Side-chain swaps in a minibinder against an HxlR-type helix-turn-helix protein

The starting design is a 69-residue minibinder that lays two helices against its target, an HTH hxlR-type domain-containing protein from Bacillota. All structures and effects on binding here are computed estimates, untested by experiment.

Target sequence: MAESNKKTFYCNVELSLDIIGGKWKPLIIHHIGGAGVIRYGQLKRKIPNINERVLSRQLRELEEANLIQRKIYDEVPPRVEYSLIGMGKTLVPILNELGSWGAEYNQTYQHGEVDFENEYTE

Starting design: MKKLSPKEKKEAEVLLLESTSAKQDAIKQRAERELAKGENVEAKKAMFDRMLADLSADYKRKKAEIKAA

Computed backbone of the complex, before any changes:
Amino acid sequence: MAESNKKTFYCNVELSLDIIGGKWKPLIIHHIGGAGVIRYGQLKRKIPNINERVLSRQLRELEEANLIQRKIYDEVPPRVEYSLIGMGKTLVPILNELGSWGAEYNQTYQHGEVDFENEYTE
Amino acid sequence: MKKLSPKEKKEAEVLLLESTSAKQDAIKQRAERELAKGENVEAKKAMFDRMLADLSADYKRKKAEIKAA
């Protein structure tokens, strides 16, 4: 009866990781969501360890997954912005909870330090 | 050979667009800071306008090169 070519997953966590897993995609979604609308250069500065080719590929994959949109302003030279769309917006509270878990873990085990710097304050 | 597949052309065009947008942002942020100082405003405006025009010309040239590849 079933004749789907779709992947089989053995739990919803596995499914979710197939969509937004890896080192970079959750970070990208988190920062786009926090900014509302963000330009490529601004996003790159919020994730300083990612190189441009990787960031560009991750953004393309998130766009193909219908989680973000790219808006190109037809000006000279062109300007590009990113924002969350659809189910991409619903990931914000989920990632905030993930961050809360990480903060609690770190309070218990002193895994590392979190640098909240990078807000422009003038 | 410098032949690119349609997928490679699309990826190159997106990266070019993104990097150009980042350079444009950097120029505009620098211009905002420099013009806010209030000195040599006309000369500074002319300089930053030239930088943006050069960036646009560079973008158009590189985009054409990717399409032709």

The binder's first helix makes most of the contacts, with E18 hydrogen-bonding to target S56 and Y82, and E11, D25 and K28 forming salt bridges. Both helices touch a target loop containing P77 and P78. Every swap below changes a binder residue, and each variant is built from and compared with the incumbent, the best design so far.

1. A22→S + D54→E changes an alanine that grazes target Y40 and G41 and an aspartate with no lasting target contact. What does this do to the interaction? Nothing notable; it is predicted to hold, and the starting design remains the incumbent. Binder S22 only grazes the same two residues and E54 stays out of contact, so these modest changes seem to give the target nothing new to grip.

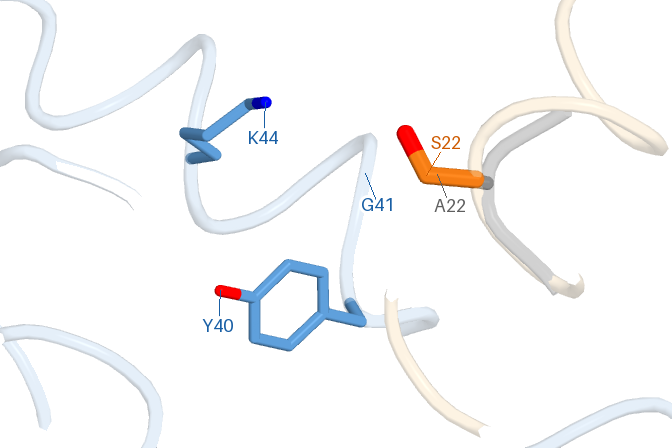
A22→S is shown near target Y40, G41 and K44, with the old side chain gray, the new one orange and target residues blue. Throughout, dashed lines are the polar contacts of just the one model drawn; a bond that most other predictions lack is treated as absent in the text.

2. S21→L + D25→R replaces a serine hydrogen-bonded to the backbone of target V80 and an aspartate salt-bridged to target R39. Does the variant gain or lose affinity? It is predicted to lose affinity, and no reliable binding position emerges. Leucine's side chain cannot make the serine's hydrogen bond, and arginine would put a positive charge beside another. Either could be responsible.

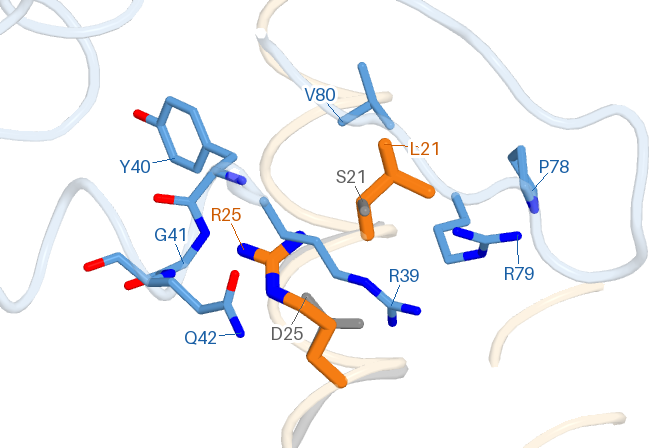
S21→L + D25→R is laid onto the earlier design's pose, near target R39, Y40, G41 and V80.

3. V14→T + D25→E alters a valine resting on target R70 and the aspartate paired with target R39. Is binding lost? No, the models preserve it, though the incumbent stays. Binder T14 only brushes target S56 and R70, while the longer E25 lies against target R39 and Q42, hydrogen-bonds to Q42 and forms a salt bridge with R45. Elsewhere, binder E11 stops packing against target R60, and binder K10 comes near that like charge. Gains and losses may cancel.

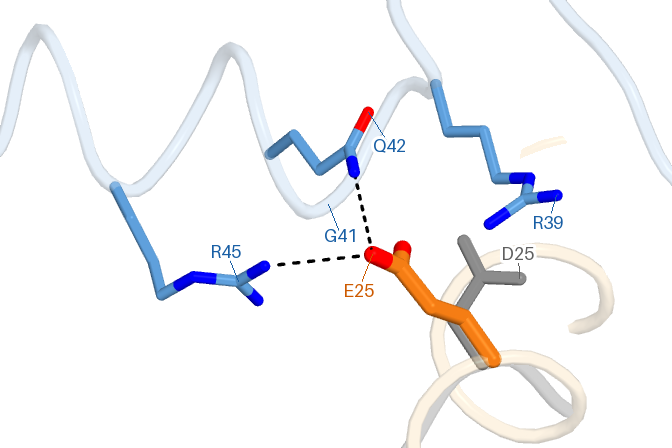
D25→E is shown with target R39, G41, Q42 and R45.

4. L15→Y + Y59→S exchanges a leucine lying against target E52 and R53 and a tyrosine resting on target P78. Is this an upgrade? No, a predicted downgrade, with the binder's placement left uncertain. Aromatic rings pack well against proline, and serine is probably too small to stand in, although the extra bulk at binder position 15 could also matter.

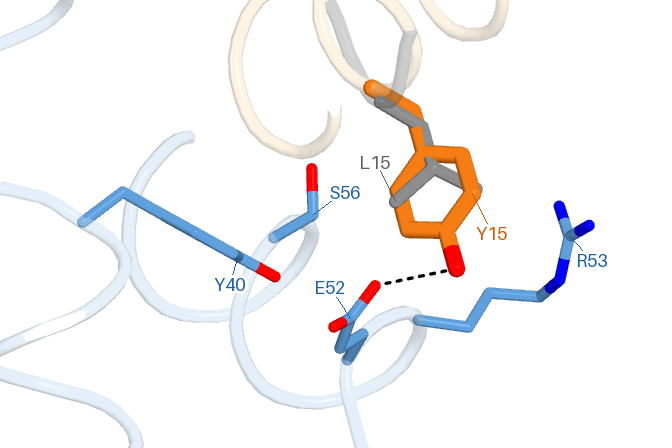
L15→Y is shown with target Y40, E52, R53 and S56.

5. L17→I + S21→R changes a leucine seated on target I72 and P78 and the serine bonded to the backbone of target V80. Is the binder improved? It appears not; computed binding worsens, and the models settle on no dependable pose. Like leucine before it, arginine may be too large for a spot where serine sits close to the target backbone. Isoleucine's different branching might also disturb the nonpolar fit.

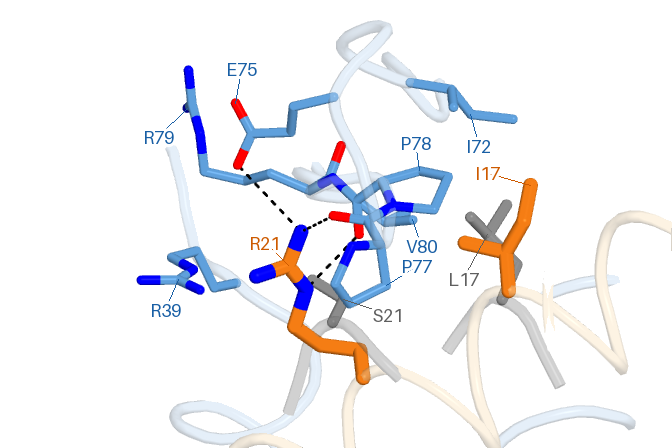
L17→I + S21→R is shown with target R39, I72, P77, P78 and V80.

6. E18→L + Y59→I replaces the tyrosine on target P78 and a glutamate that lies against target Y40 and S56 while hydrogen-bonding to S56 and Y82. What happens to the interaction? It is predicted to loosen, leaving no convincing docked arrangement. Leucine offers no partner for the two target hydroxyls, and isoleucine lacks a flat ring for the proline. The variant cannot separate these possible costs.

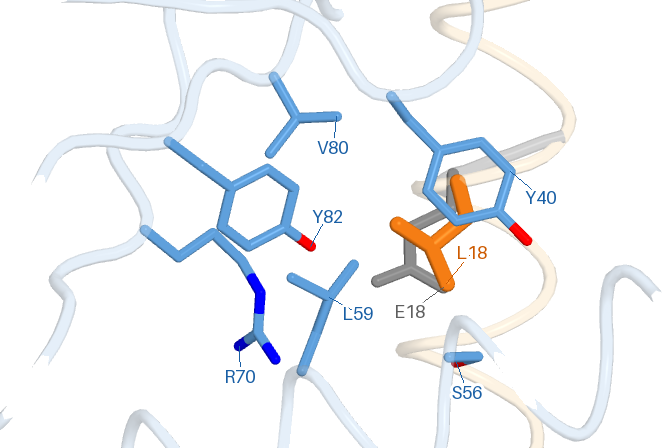
E18→L is laid onto the earlier design's pose, among target Y40, S56, R70 and Y82.

7. K10→Y + T20→Y changes a lysine without a regular target partner and a threonine touching target P77. Does affinity rise or fall? It rises in the prediction, and this variant becomes the incumbent. Binder Y10 hydrogen-bonds to target R70, and Y20 packs against target P77. Binder S19 gains a hydrogen bond to target E52, S21 gains one to the backbone of target P78, and Y59 reaches target V76, while Q24 stops packing on target P77. A larger surface against the proline and one less positive charge near the target's arginines may both help.

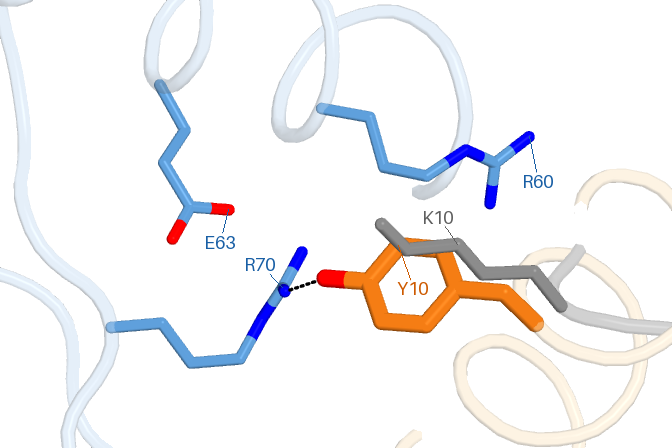
K10→Y is shown with target R60, E63 and R70.

8. A22→S + S56→Y alters the alanine grazing target Y40 and G41 and the binder's own S56, which touches target V76 and hydrogen-bonds to its backbone. Is binding lost? No, a large gain is predicted, and both swaps enter the incumbent. Binder Y56 spreads across target V76, P77 and P78, while S22 meets target Y40 and hydrogen-bonds to target E52. The pose shifts: binder S21 now touches target Y40 and bonds to the backbone of G41, and binder D25 rests on that glycine. Binder E11, L15 and E18 lose their packing against target R60, R53 and S56, respectively. Since A22→S changed little in variant 1, the ring covering the nonpolar loop is the likelier driver, but the swaps may work together in the new pose.

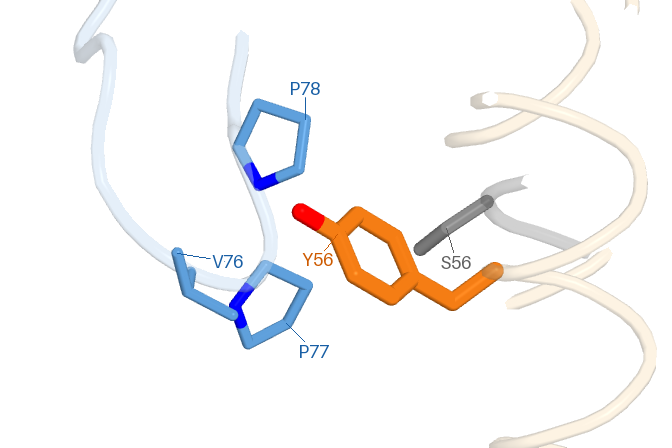
Binder S56→Y is shown with target V76, P77 and P78.

9. L15→Q + Y59→R replaces a leucine that now only skims target S56 and the tyrosine on target P78. Is this an upgrade? No, the prediction is a steep downgrade, without a trustworthy pose. Flexible, charged arginine is probably a poor substitute for a ring against proline, especially on a target surface rich in arginines. Glutamine at binder position 15 may share the blame.

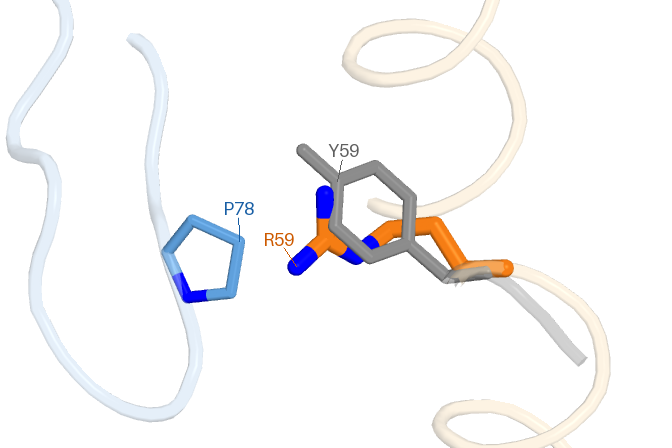
Y59→R is laid onto the earlier design's pose, beside target P78.

10. Y10→E + E18→Q changes a tyrosine now just brushing target R70 and I72, and the glutamate that contacts target Y40, hydrogen-bonds to target S56 and Y82 and currently pairs with R70. Is the binder improved? It appears not; modeled binding worsens. Binder E10 finds no lasting partner. Q18 keeps the packing and both hydrogen bonds but, being neutral, loses the salt bridge. The charge therefore may matter beyond the hydrogen bonds, though the missing ring at binder position 10 could contribute.

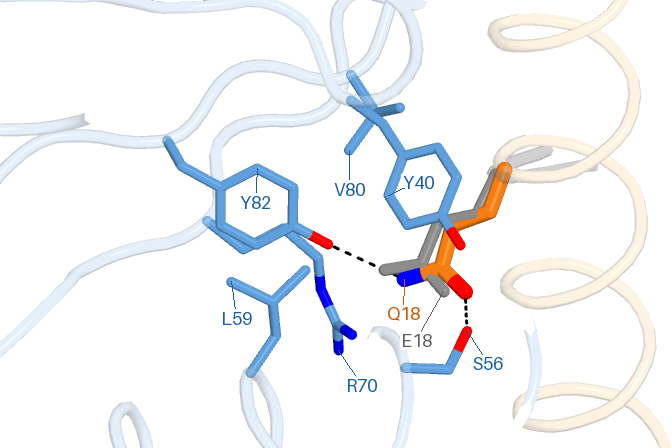
E18→Q is shown with target Y40, S56, R70 and Y82.

11. L15→I + Y59→L exchanges the leucine skimming target S56 and the tyrosine on target P78. What does this do to the interaction? It loosens it, according to the models. Binder I15 lightly touches target R60, and L59 still packs against target P78, so the contacts alone explain little. Leucine may cover the proline less well than tyrosine, or isoleucine, branched close to the backbone, may suit the helix less.

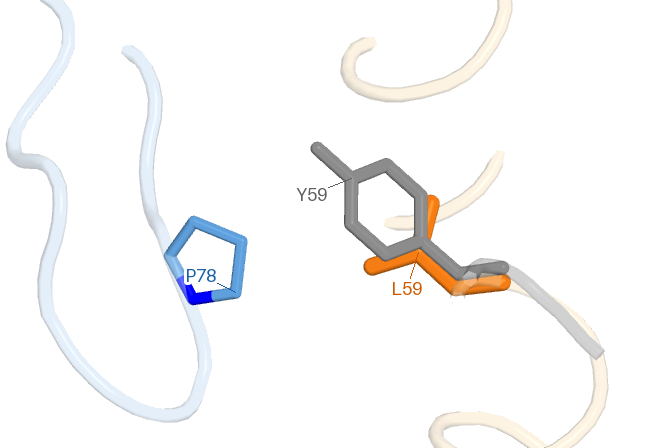
Y59→L is shown beside target P78.

12. L15→W + E18→K replaces the leucine near target S56 and the glutamate engaging target Y40, S56, R70 and Y82. Does the variant gain or lose affinity? It is expected to lose a great deal, and its position on the target is unresolved. Lysine would turn the attraction to target R70 into repulsion and cannot accept the glutamate's hydrogen bonds. Bulky tryptophan could add strain nearby.

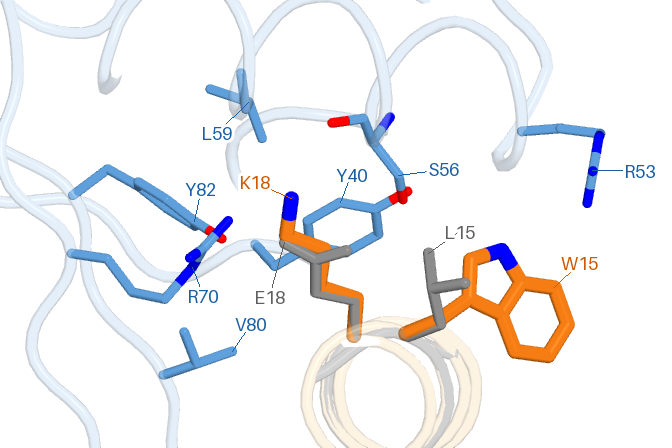
L15→W + E18→K is laid onto the earlier design's pose, near target Y40, R53, S56, R70 and Y82.

13. V14→D + Q29→W changes a valine against target R70 and a glutamine against target R45. Is binding lost? Yes, predicted binding declines sharply, and no credible pose is found. An acid near arginine looks attractive, but valine may serve by covering the nonpolar part of that side chain, which aspartate does poorly. Aspartate is also unfavorable within helices, and tryptophan may crowd target R45.

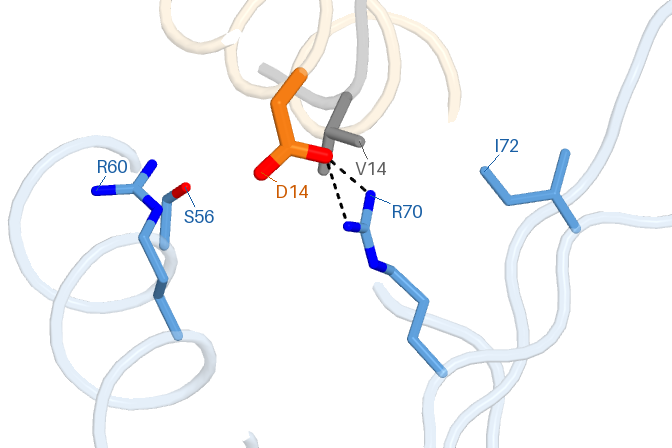
V14→D is shown with target S56, R60, R70 and I72.

14. K7→Q + L15→Y alters a lysine that makes no consistent target contact and the leucine skimming target S56. Is this an upgrade? No, it is a downgrade in the models. Binder Q7 stays clear of the target, while Y15 packs against target E52, R53 and S56, and binder E18 regains packing on target S56. These added contacts do not explain the decline, and they show that touching more of the target need not improve a design.

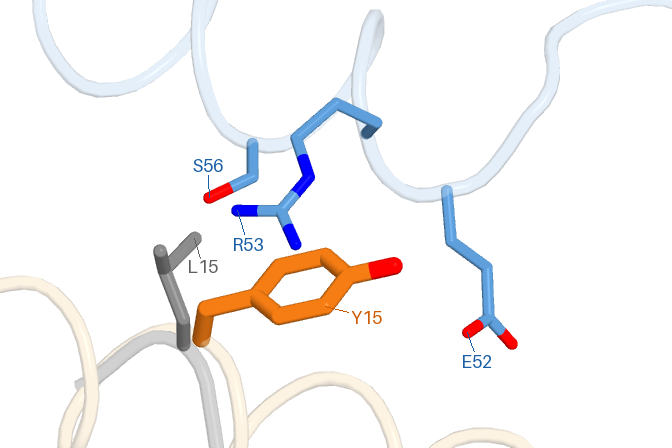
L15→Y is shown beside target E52, R53 and S56.

15. Q29→R + K63→H replaces the glutamine on target R45 and a lysine just reaching target D74. Is the binder improved? It appears not; binding is predicted to weaken. Binder R29 forms a salt bridge with target E122 but still lies against the like-charged R45, and binder H63 loses touch with the target. Repulsion and the loss of a positive charge near target D74 may outweigh the new pairing.

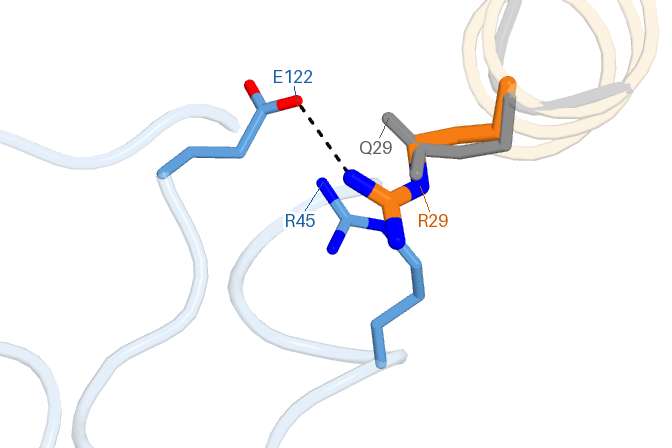
Q29→R is shown with target R45 and E122.

16. E13→Y + K67→L changes a glutamate and a lysine, neither in regular contact with the target. What does this do to the interaction? It is predicted to tighten it, and the variant becomes the incumbent. Binder Y13 packs against target I72, while L67 still has no steady partner. The ring plausibly extends the nonpolar patch formed by binder L17, although an indirect effect of L67 cannot be excluded.

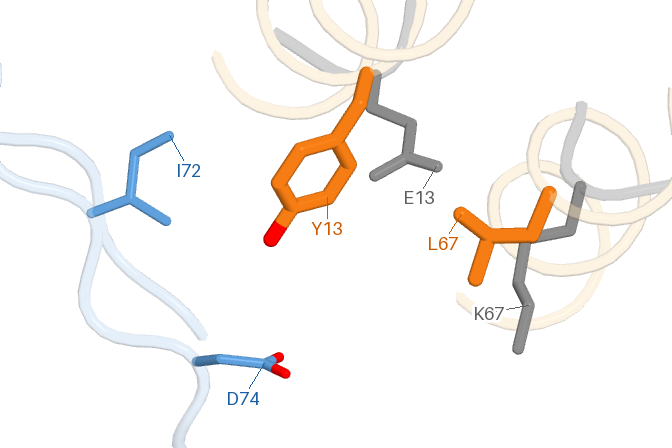
E13→Y + K67→L is shown with target I72 and D74.

Variant 16 is the best design overall, carrying K10→Y + E13→Y + T20→Y + A22→S + S56→Y + K67→L. It is predicted to bind far better than the starting design, with a confidently modeled interface.

Final design: MKKLSPKEKYEAYVLLLESYSSKQDAIKQRAERELAKGENVEAKKAMFDRMLADLYADYKRKKAEILAA

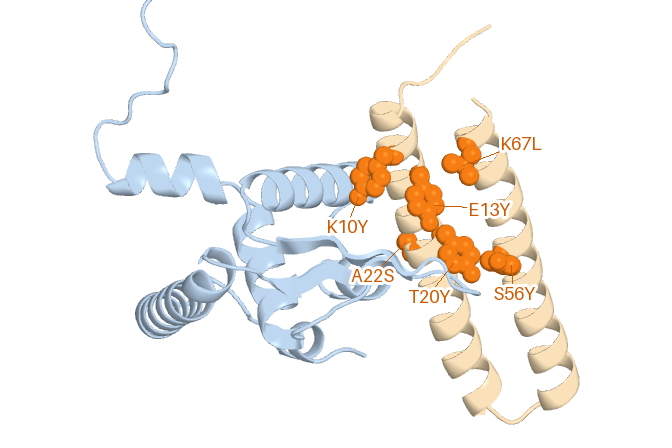
The whole final complex shows the target in pale blue and the binder in pale orange, with side chains that differ from the start as orange spheres.

The predictions favor aromatic and nonpolar cover for the target's V76, P77 and P78 loop and nearby I72. Binder Y20, Y56 and Y59 surround the loop, Y13 rests on target I72, and L17 spans target I72, P78 and V80. Binder V14 adds a compact nonpolar contact with target R70. Binder Y10 and L67 arrive in improved variants but make no steady contact in the final model.

The favored polar contacts are more specific. Binder position 18 suits glutamate, which hydrogen-bonds to target S56 and Y82. Small serines at binder positions 21 and 22 fit against target Y40 and bond to the G41 backbone and E52, respectively. An acid at binder position 25 pairs with target R45, neutral Q29 lies against that arginine, and binder K63 pairs with target D74.

The models argue against positive charges at binder positions 18, 25 and 29, bulk at 21, aspartate at 14 and loss of the ring at 59. No variant replacing binder L15 holds its ground either, although that leucine makes little contact in the later designs. Because every swap is made in a pair, these are patterns across variants, and the share of any single residue remains an inference.